# Mutations of a minibinder against a Photobacterium PadR family regulator

Target, a PadR family transcriptional regulator from Photobacterium: MIIKSELQRTILLFLTEKDMTGYEMMKSLMSSRVWSSRHQQIYRELNALKAAGHVHFNLVAQEGKPDKKVYSLSDIGRCAVSMFSKQTDVKEIAYHSESTVMLKAGNPRYFLALKDKLTVDIEALELELPKIEDEIEYAIAYRQLSLMKAEYQYADAALVTIESINYQQQQQLSEVA

Starting minibinder, 63 residues: MTAEEKNEELFALYKKYFDTGDKEAFKKSLSKFSKEEGFSEEDKQYLKDMLGVDDDMIAEAEQ

Here is the predicted structure of the unmutated complex.
């Protein structure tokens, strides 16, 4: 059975590595570069996976405390992971962003602010990147760094484009006047 | 509050408890939340499923 939700696939993949409490799963998904989402969406998708039989929980005894709920893959869940891990259908990449809307609007101040933000984020990730020991996590973080650097270059090009259009409009207004 | 807003706030309260170890502060915060917002059955299920809060602690907070 094909798991269509990226969040559901990510939840299942996290559970292949270890069993997790709900708190651990929520914390991991909120900070993950693989796929992240808000609390309610994570809870809904976990419930959907449980209802479909892909995950279950076990009560784990604690000394002097109520049992904790630890989520794990079912046999059906493991099968679903094996199936989507062999998938080769490349999904169309969505390139929409607020920055393309702002370019259409001719808003140069947005791109100046975008460059300032990216400068901070790029520097922070460059400091973090060599500390990442897991090869897959490193590759995902490196992808994020590459995308941020490309967006910075786009912001520069967007400013040139906006300035060129503004000069053309300024010239047309001067010729009419 | 929406269910999403409640879940986010409850998660933040539990995270503070997890970070500090202050169970009594967490219980007080749950009690305040219960009085101000109430716990729906969905809220209680979220607390139990995701945050490991048991029925006794929920009942205590509702007092």
């Amino acid at each position: 059975m094909i798991i269509k939700s990226e969040l559901q696939r990510t939840i299942l993949l996290f559970l292949t590595e270890k069993d997790m409490t709900g708190y651990e799963m929520m914390k991991s998904l909120m900070s993950s570069r693989v796929w992240s989402s808000r609390h309610q969406q994570i809870y809904r998708e976990l419930n959907a996976l449980k209802a479909a039989g892909h995950v279950h929980f076990n009560l784990v005894a604690q000394e002097g405390k109520p049992d904790k709920k630890v989520y794990s893959l079912s046999d059906i869940g493991r099968c679903a992971v094996s199936m989507f891990s062999k998938q080769t259908d490349v999904k169309e990449i969505a390139y929409h962003s607020e920055s393309t809307v702002m370019l259409k609007a001719g808003n140069p101040r947005y791109f100046l602010a975008l460059k300032d933000k990216l400068t901070v984020d790029i520097e922070a990730l460059e400091l973090e990147l060599p500390k990442i020991e897991d090869e897959i996590e490193y590759a995902i973080a490196y992808r994020q760094l590459s995308l941020m650097k490309a967006e910075y270059q786009y912001a520069d090009a967007a400013l040139v484009t906006i300035e060129s259009i503004n000069y053309q409009q300024q010239q047309q207004l001067s010729e009419v006047a | 509050m929406t269910a999403e807003e409640k879940n986010e706030e409850l998660f933040a309260l539990y995270k503070k408890y997890f970070d500090t170890g202050d169970k009594e502060a967490f219980k007080k915060s749950l009690s305040k939340f219960s009085k101000e917002e109430g716990f729906s059955e969905e809220d209680k299920q979220y607390l139990k499923d995701m945050l490991g809060v048991d029925d006794d602690m929920i009942a205590e907070a509702e007092q």

The site on the target comprises helical residues G22, Y23, M26, K27, H39 to Y43, L46, N47 and K50, strand residues K68, K69 and Y71, and loop residues R38 and G64 to D67. All structures are computed, and each outcome reflects how a structure prediction model scores the variant's interface, not a measurement. Every round mutates the best binder so far, the incumbent, and is compared with it.

## Helix 1 and the loop after helix 3

Round 1 makes F11L in binder helix 1, which is inferior by the score, so the starting design stays. Leucine is smaller than phenylalanine and not aromatic, but neither design is placed reliably on the target, and contacts cannot explain the difference.

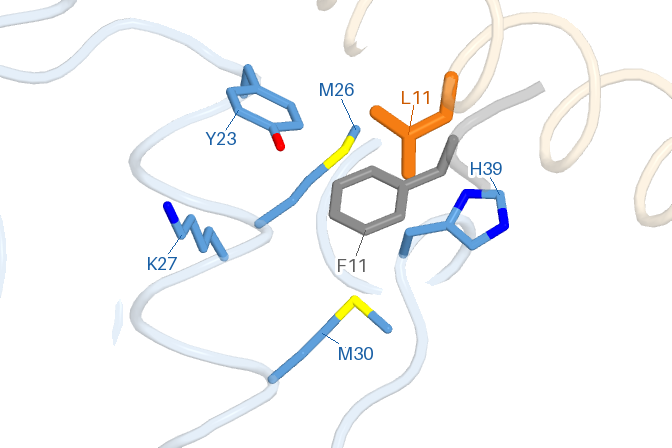
F11L near target Y23, M26, K27 and H39, with the old side chain in gray, the new one in orange and target residues in blue. Each close-up shows one of several predicted models, with close polar atoms joined by dashes; the text follows the consensus of the predictions, so the two can differ.

In round 2, G52S is far superior by the score and becomes the incumbent. The binder now has a well-defined pose, in which S52, in the loop after helix 3, rests against target K68. Serine may help through this contact or by restricting a backbone that glycine leaves flexible.

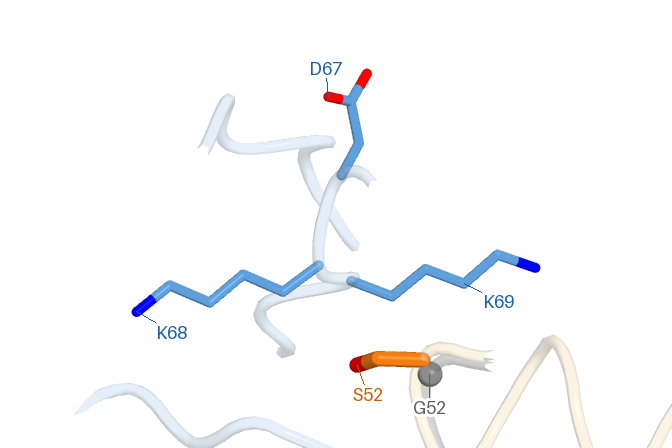
G52S beside target D67, K68 and K69.

## Helix 3 and the target's Y43

D49N, in round 3, is far inferior by the score. In helix 3, D49 forms salt bridges with target K50 and K69, packs against and hydrogen bonds to target Y43, and makes a backbone hydrogen bond with target Y71. Asparagine is similar in shape but neutral, and the pose becomes uncertain, suggesting that the lysines call for a negative charge.

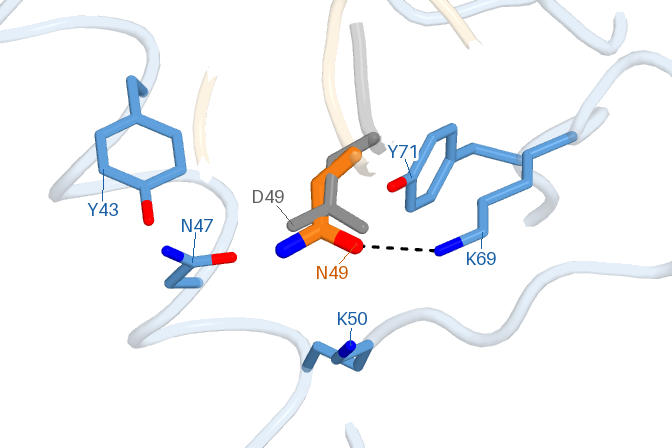
D49N among target Y43, K50, K69 and Y71.

Round 4 tests Y46M in the same helix and also gives a far inferior score. The binder's Y46 lies against target Y43, whereas the methionine variant has no dependable placement. A flexible chain is probably a poor substitute for a flat ring here.

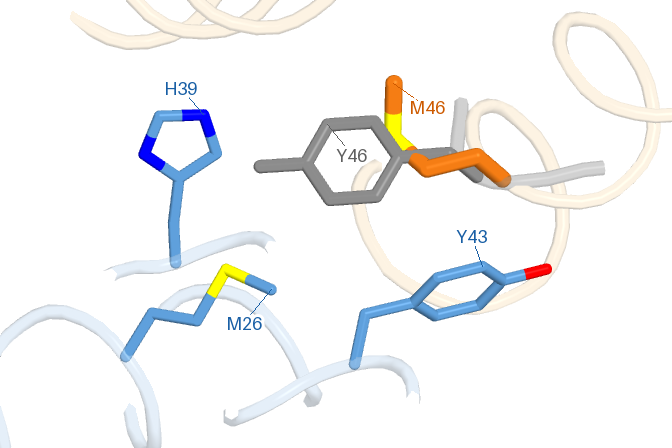
Y46M with target M26, H39 and Y43.

## The ends of the interface and the target's Y23

With E4W in round 5, the design is far inferior by the score. Near the start of helix 1, E4 packs against target R38, H39 and Q40 and hydrogen bonds to H39 and to the backbone of H39 and Q40. Tryptophan keeps only the packing with R38 and Q40, and binder F11 shifts from target K27 to M30. Binder E8 gains a salt bridge to target R38, which apparently does not offset the lost polar contacts and added bulk.

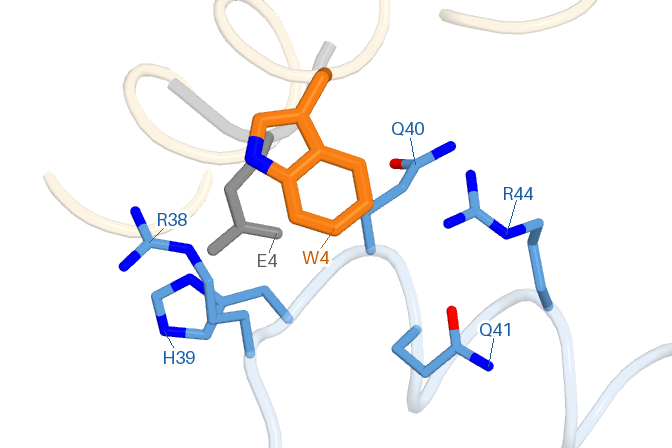
E4W beside target R38, H39 and Q40.

Round 6 introduces D54A, and the score is far inferior. The loop residue D54 sits against target P66, and trimming it to alanine leaves the pose unresolved. Aspartate may also shape the loop, as it often does just before a helix.

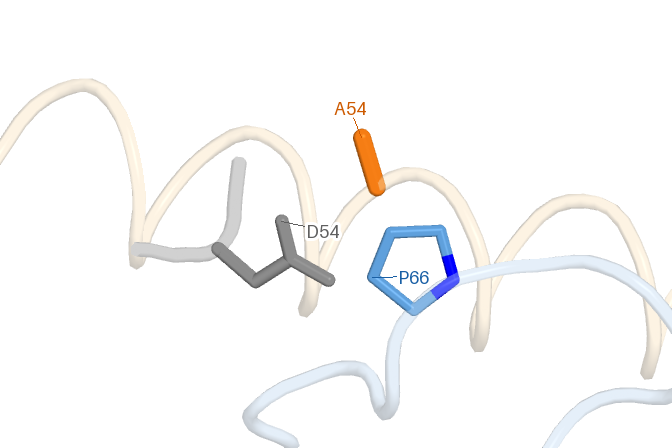
D54A near target P66, with the variant laid onto the earlier design's pose.

L51N in round 7 likewise proves far inferior by the score. L51, in the same loop, only grazes target Y23, yet asparagine leaves no reliable pose. So light a contact explains little, and the leucine may instead support the binder's own hydrophobic packing.

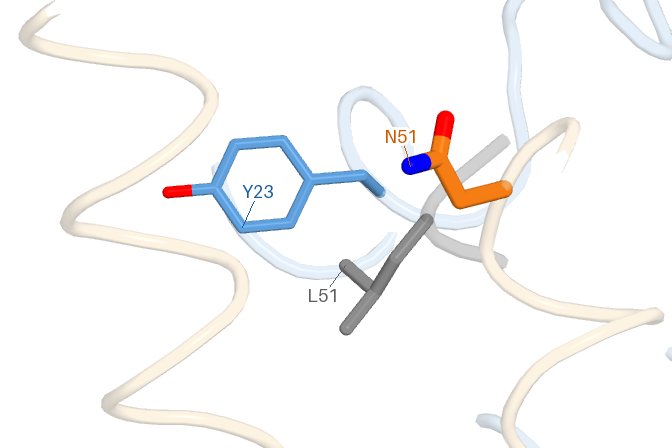
L51N next to target Y23.

Round 8 places K15F in helix 1, with a far inferior score. K15 lies against target Y23, but phenylalanine finds no stable partner. Binder E4 also loses its packing with target H39, and binder Q45 its backbone hydrogen bond with target Y43, so the ring may disturb the wider fit.

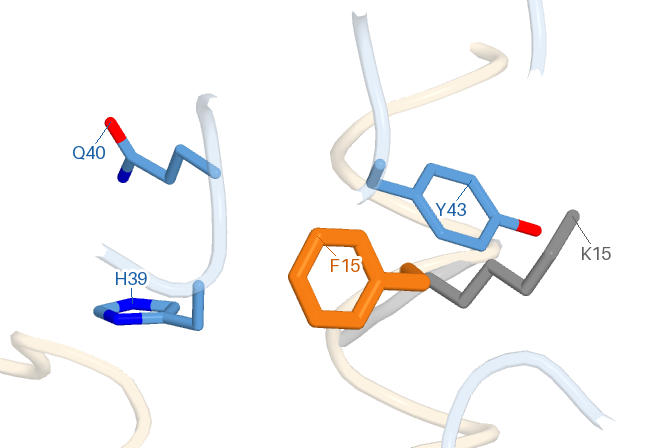
K15F with target H39, Q40 and Y43, the old binder laid onto the new pose.

At the same position, K15I in round 9 is again far inferior by the score. Isoleucine preserves the packing with target Y23, but binder E4 loses its hydrogen bonds to the target backbone and its packing with H39, while gaining a salt bridge to R38. Hydrophobic contact alone seems insufficient, and lysine's flexibility or charge may matter.

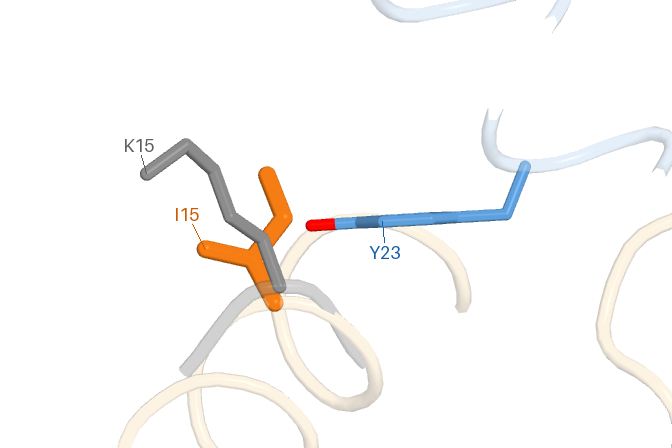
K15I against target Y23.

In round 10, E8D is about level by the score and is not kept. E8 in helix 1 packs against target H39, while the shorter aspartate hydrogen bonds to it and forms a salt bridge with target R38. Binder E4 gives up several contacts with these same residues, so gains and losses may cancel.

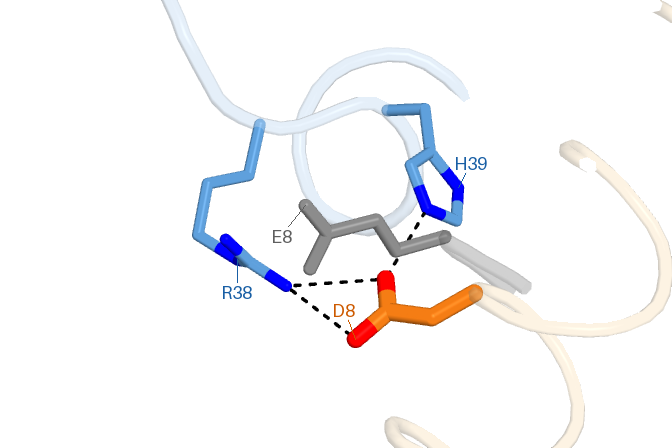
E8D with target R38 and H39.

Round 11 tries D54V, which is far inferior by the score. Valine offers target P66 more hydrophobic surface than alanine does, yet the pose is again uncertain. Both results suggest that aspartate's polar group matters beyond simple packing.

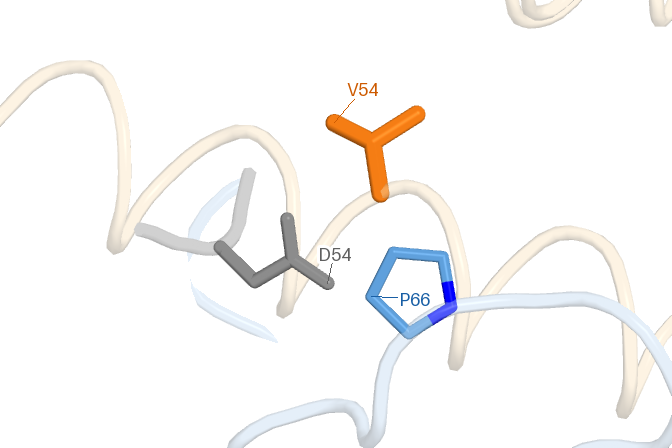
D54V near target P66, with the variant laid onto the earlier design's pose.

F18D, in round 12, is superior by the score and is carried forward. F18 in helix 1 only packs against target Y23, whereas aspartate keeps that contact and adds a hydrogen bond. Binder L51 now also settles against the same ring. The tyrosine's hydroxyl plausibly suits an acceptor better than a second aromatic group.

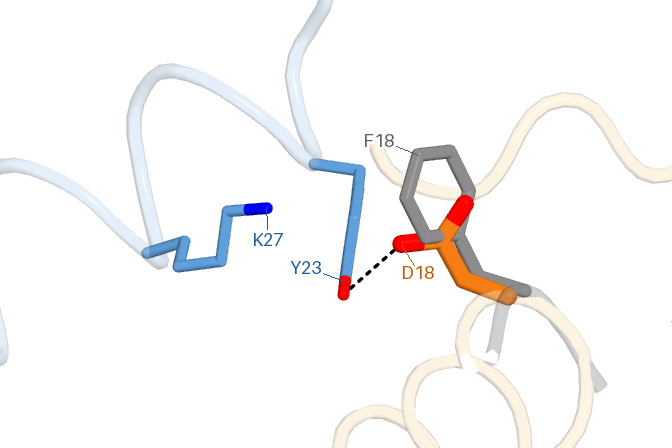
F18D with target Y23 and K27.

## Helix 3 and the contacts flanking it

Round 13 combines E8M/M50E, and the pair is far inferior by the score. In the incumbent, E8 touches target H39, while M50 in helix 3 nestles against target G22, Y43 and L46 and shares a backbone hydrogen bond with target Y23. The variant cannot be placed with confidence. A charge in the largely nonpolar surroundings of M50 could be costly, but neither mutation is tested alone.

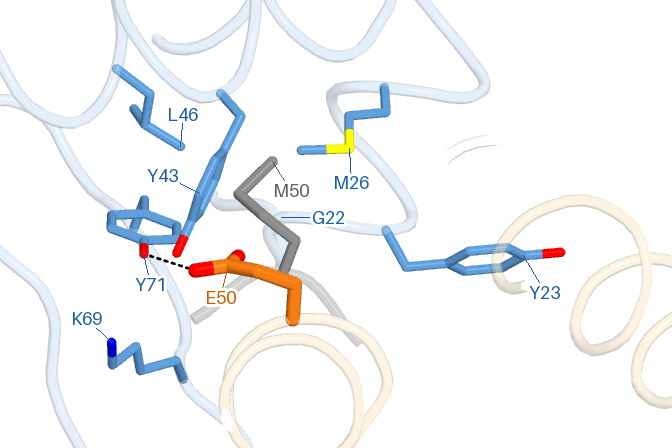
M50E among target G22, Y23, M26, Y43 and L46.

Q45N in round 14 leaves the score essentially unchanged, and the incumbent stands. Q45 in helix 3 only brushes target Y43 and K69, and asparagine makes a backbone hydrogen bond with Y43. A contact involving the backbone may depend little on the length of this side chain.

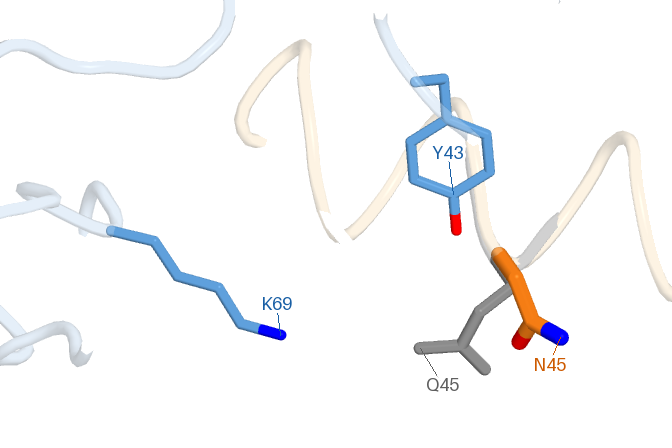
Q45N near target Y43 and K69.

Round 15 applies the reversion S52G, which is inferior by the score. Glycine loses the contact with target K68, and binder L51 slips from target Y23, although binder M50 gains contact with target M26. This agrees with round 2 and suggests that serine helps position the loop.

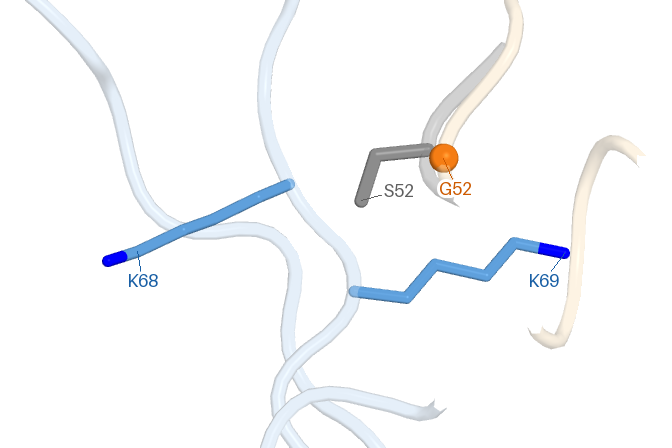
S52G beside target K68 and K69.

In round 16, E8D/D49N is far inferior by the score. D8 forms a salt bridge with target R38 and hydrogen bonds to target H39 and Q40, while binder E4 loses contacts there. N49 keeps the backbone bond with target Y71, but loses target Y43 and trades the salt bridge to K69 for a hydrogen bond. The earlier single mutations point to D49N as the likely cause.

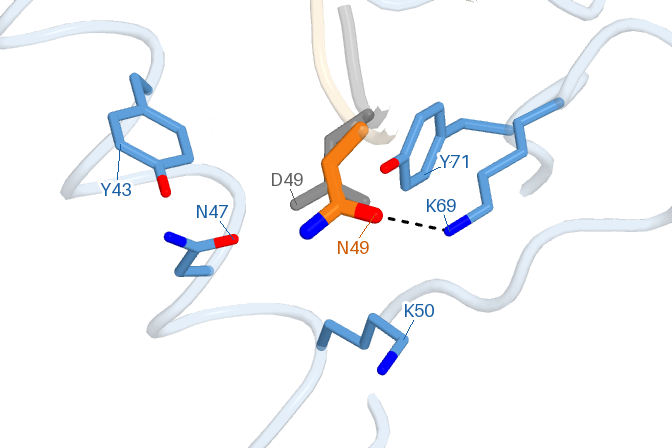
D49N among target Y43, K50, K69 and Y71.

## Around the target's H39

Round 17 pairs N7A/Y46F, which is superior by the score and becomes the incumbent. In helix 1, N7 hardly reaches target H39 and Q40, whereas alanine packs against both. F46 retains the tyrosine's contacts with target M26 and Y43, and binder M50 gains M26. A small helix-favoring residue and a less polar ring may allow a closer fit, but their contributions cannot be separated.

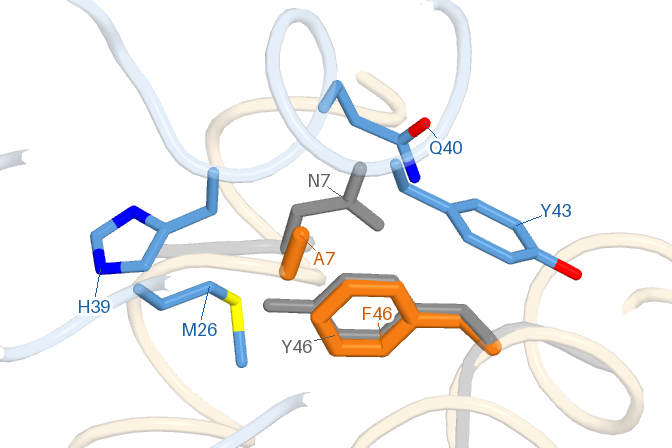
Y46F and N7A with target M26, H39, Q40 and Y43.

E8Y/K23R, in round 18, roughly ties on the score and is not adopted. Y8 packs against target H39 as glutamate does. In binder helix 2, K23 hydrogen bonds to the backbone of target G64, while arginine only skims target G64 to P66. That bond may be dispensable, unless the two mutations offset each other.

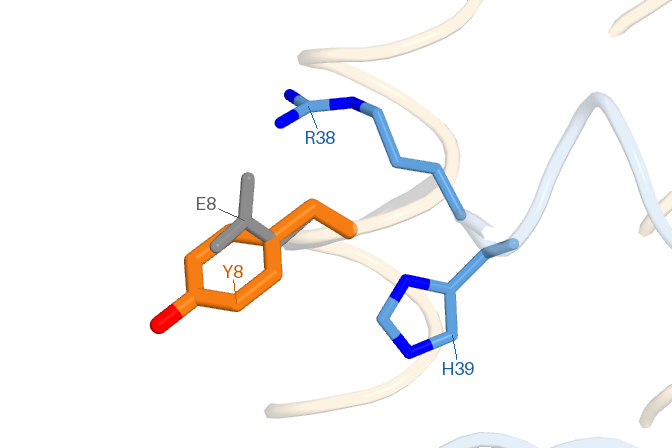
E8Y beside target R38 and H39.

Round 19 makes E8Q, with a comparable score, so E8 remains. Glutamine keeps the packing against target H39, suggesting that this contact needs no negative charge.

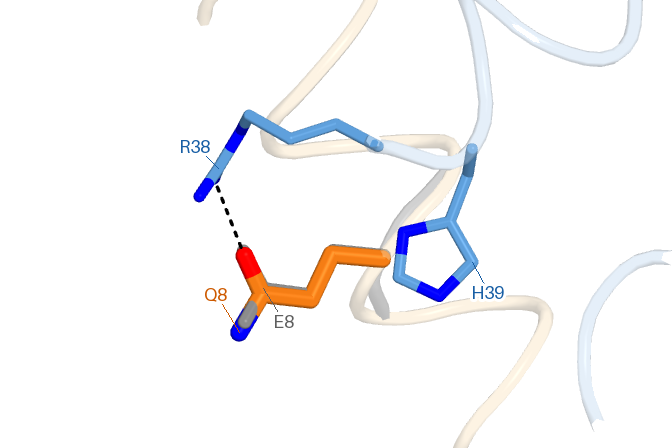
E8Q beside target R38 and H39.

## The resulting design and the target's preferences

The best design carries N7A/F18D/Y46F/G52S, has a confidently predicted interface and is far superior to the start by the score: MTAEEKAEELFALYKKYDDTGDKEAFKKSLSKFSKEEGFSEEDKQFLKDMLSVDDDMIAEAEQ

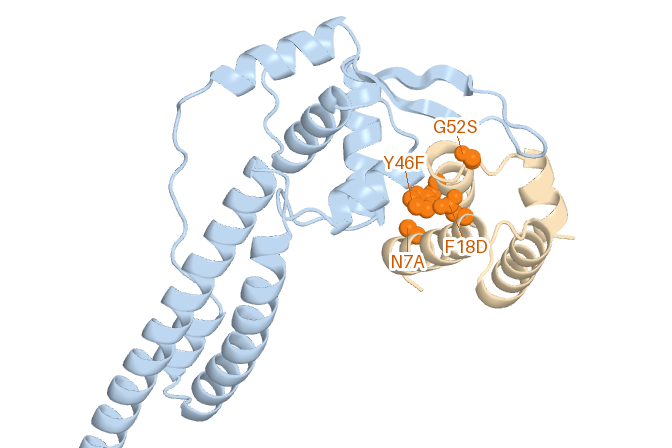
The whole final complex, with the target in pale blue, the binder in pale orange and side chains that differ from the start as orange spheres.

The predictions favor a nonpolar center with specific polar contacts around it. In the center, binder F11, F46 and M50 together cover target Y23, M26 and Y43. Position 46 favors an aromatic ring over methionine, and its hydroxyl appears unnecessary. Phenylalanine is preferred to leucine at 11, though only in a design without a settled pose, and M50 is best kept, though it was changed only as part of a pair.

Around this center, the predictions favor aspartate at binder position 49 facing target K69 and Y43, aspartate at 18 to bond with target Y23, and glutamate at 4 against target R38 to Q40. Alanine at 7 fits beside target H39 and Q40, with support only from its pairing with F46. In the loop, the favored residues are leucine at 51, serine at 52 against target K68, and aspartate at 54 against target P66.

Binder positions 8 and 45 accept similar polar residues with little predicted effect. The changes to avoid are neutralizing D49, making L51 polar, restoring glycine at 52, and replacing E4, K15 or D54 with hydrophobic side chains.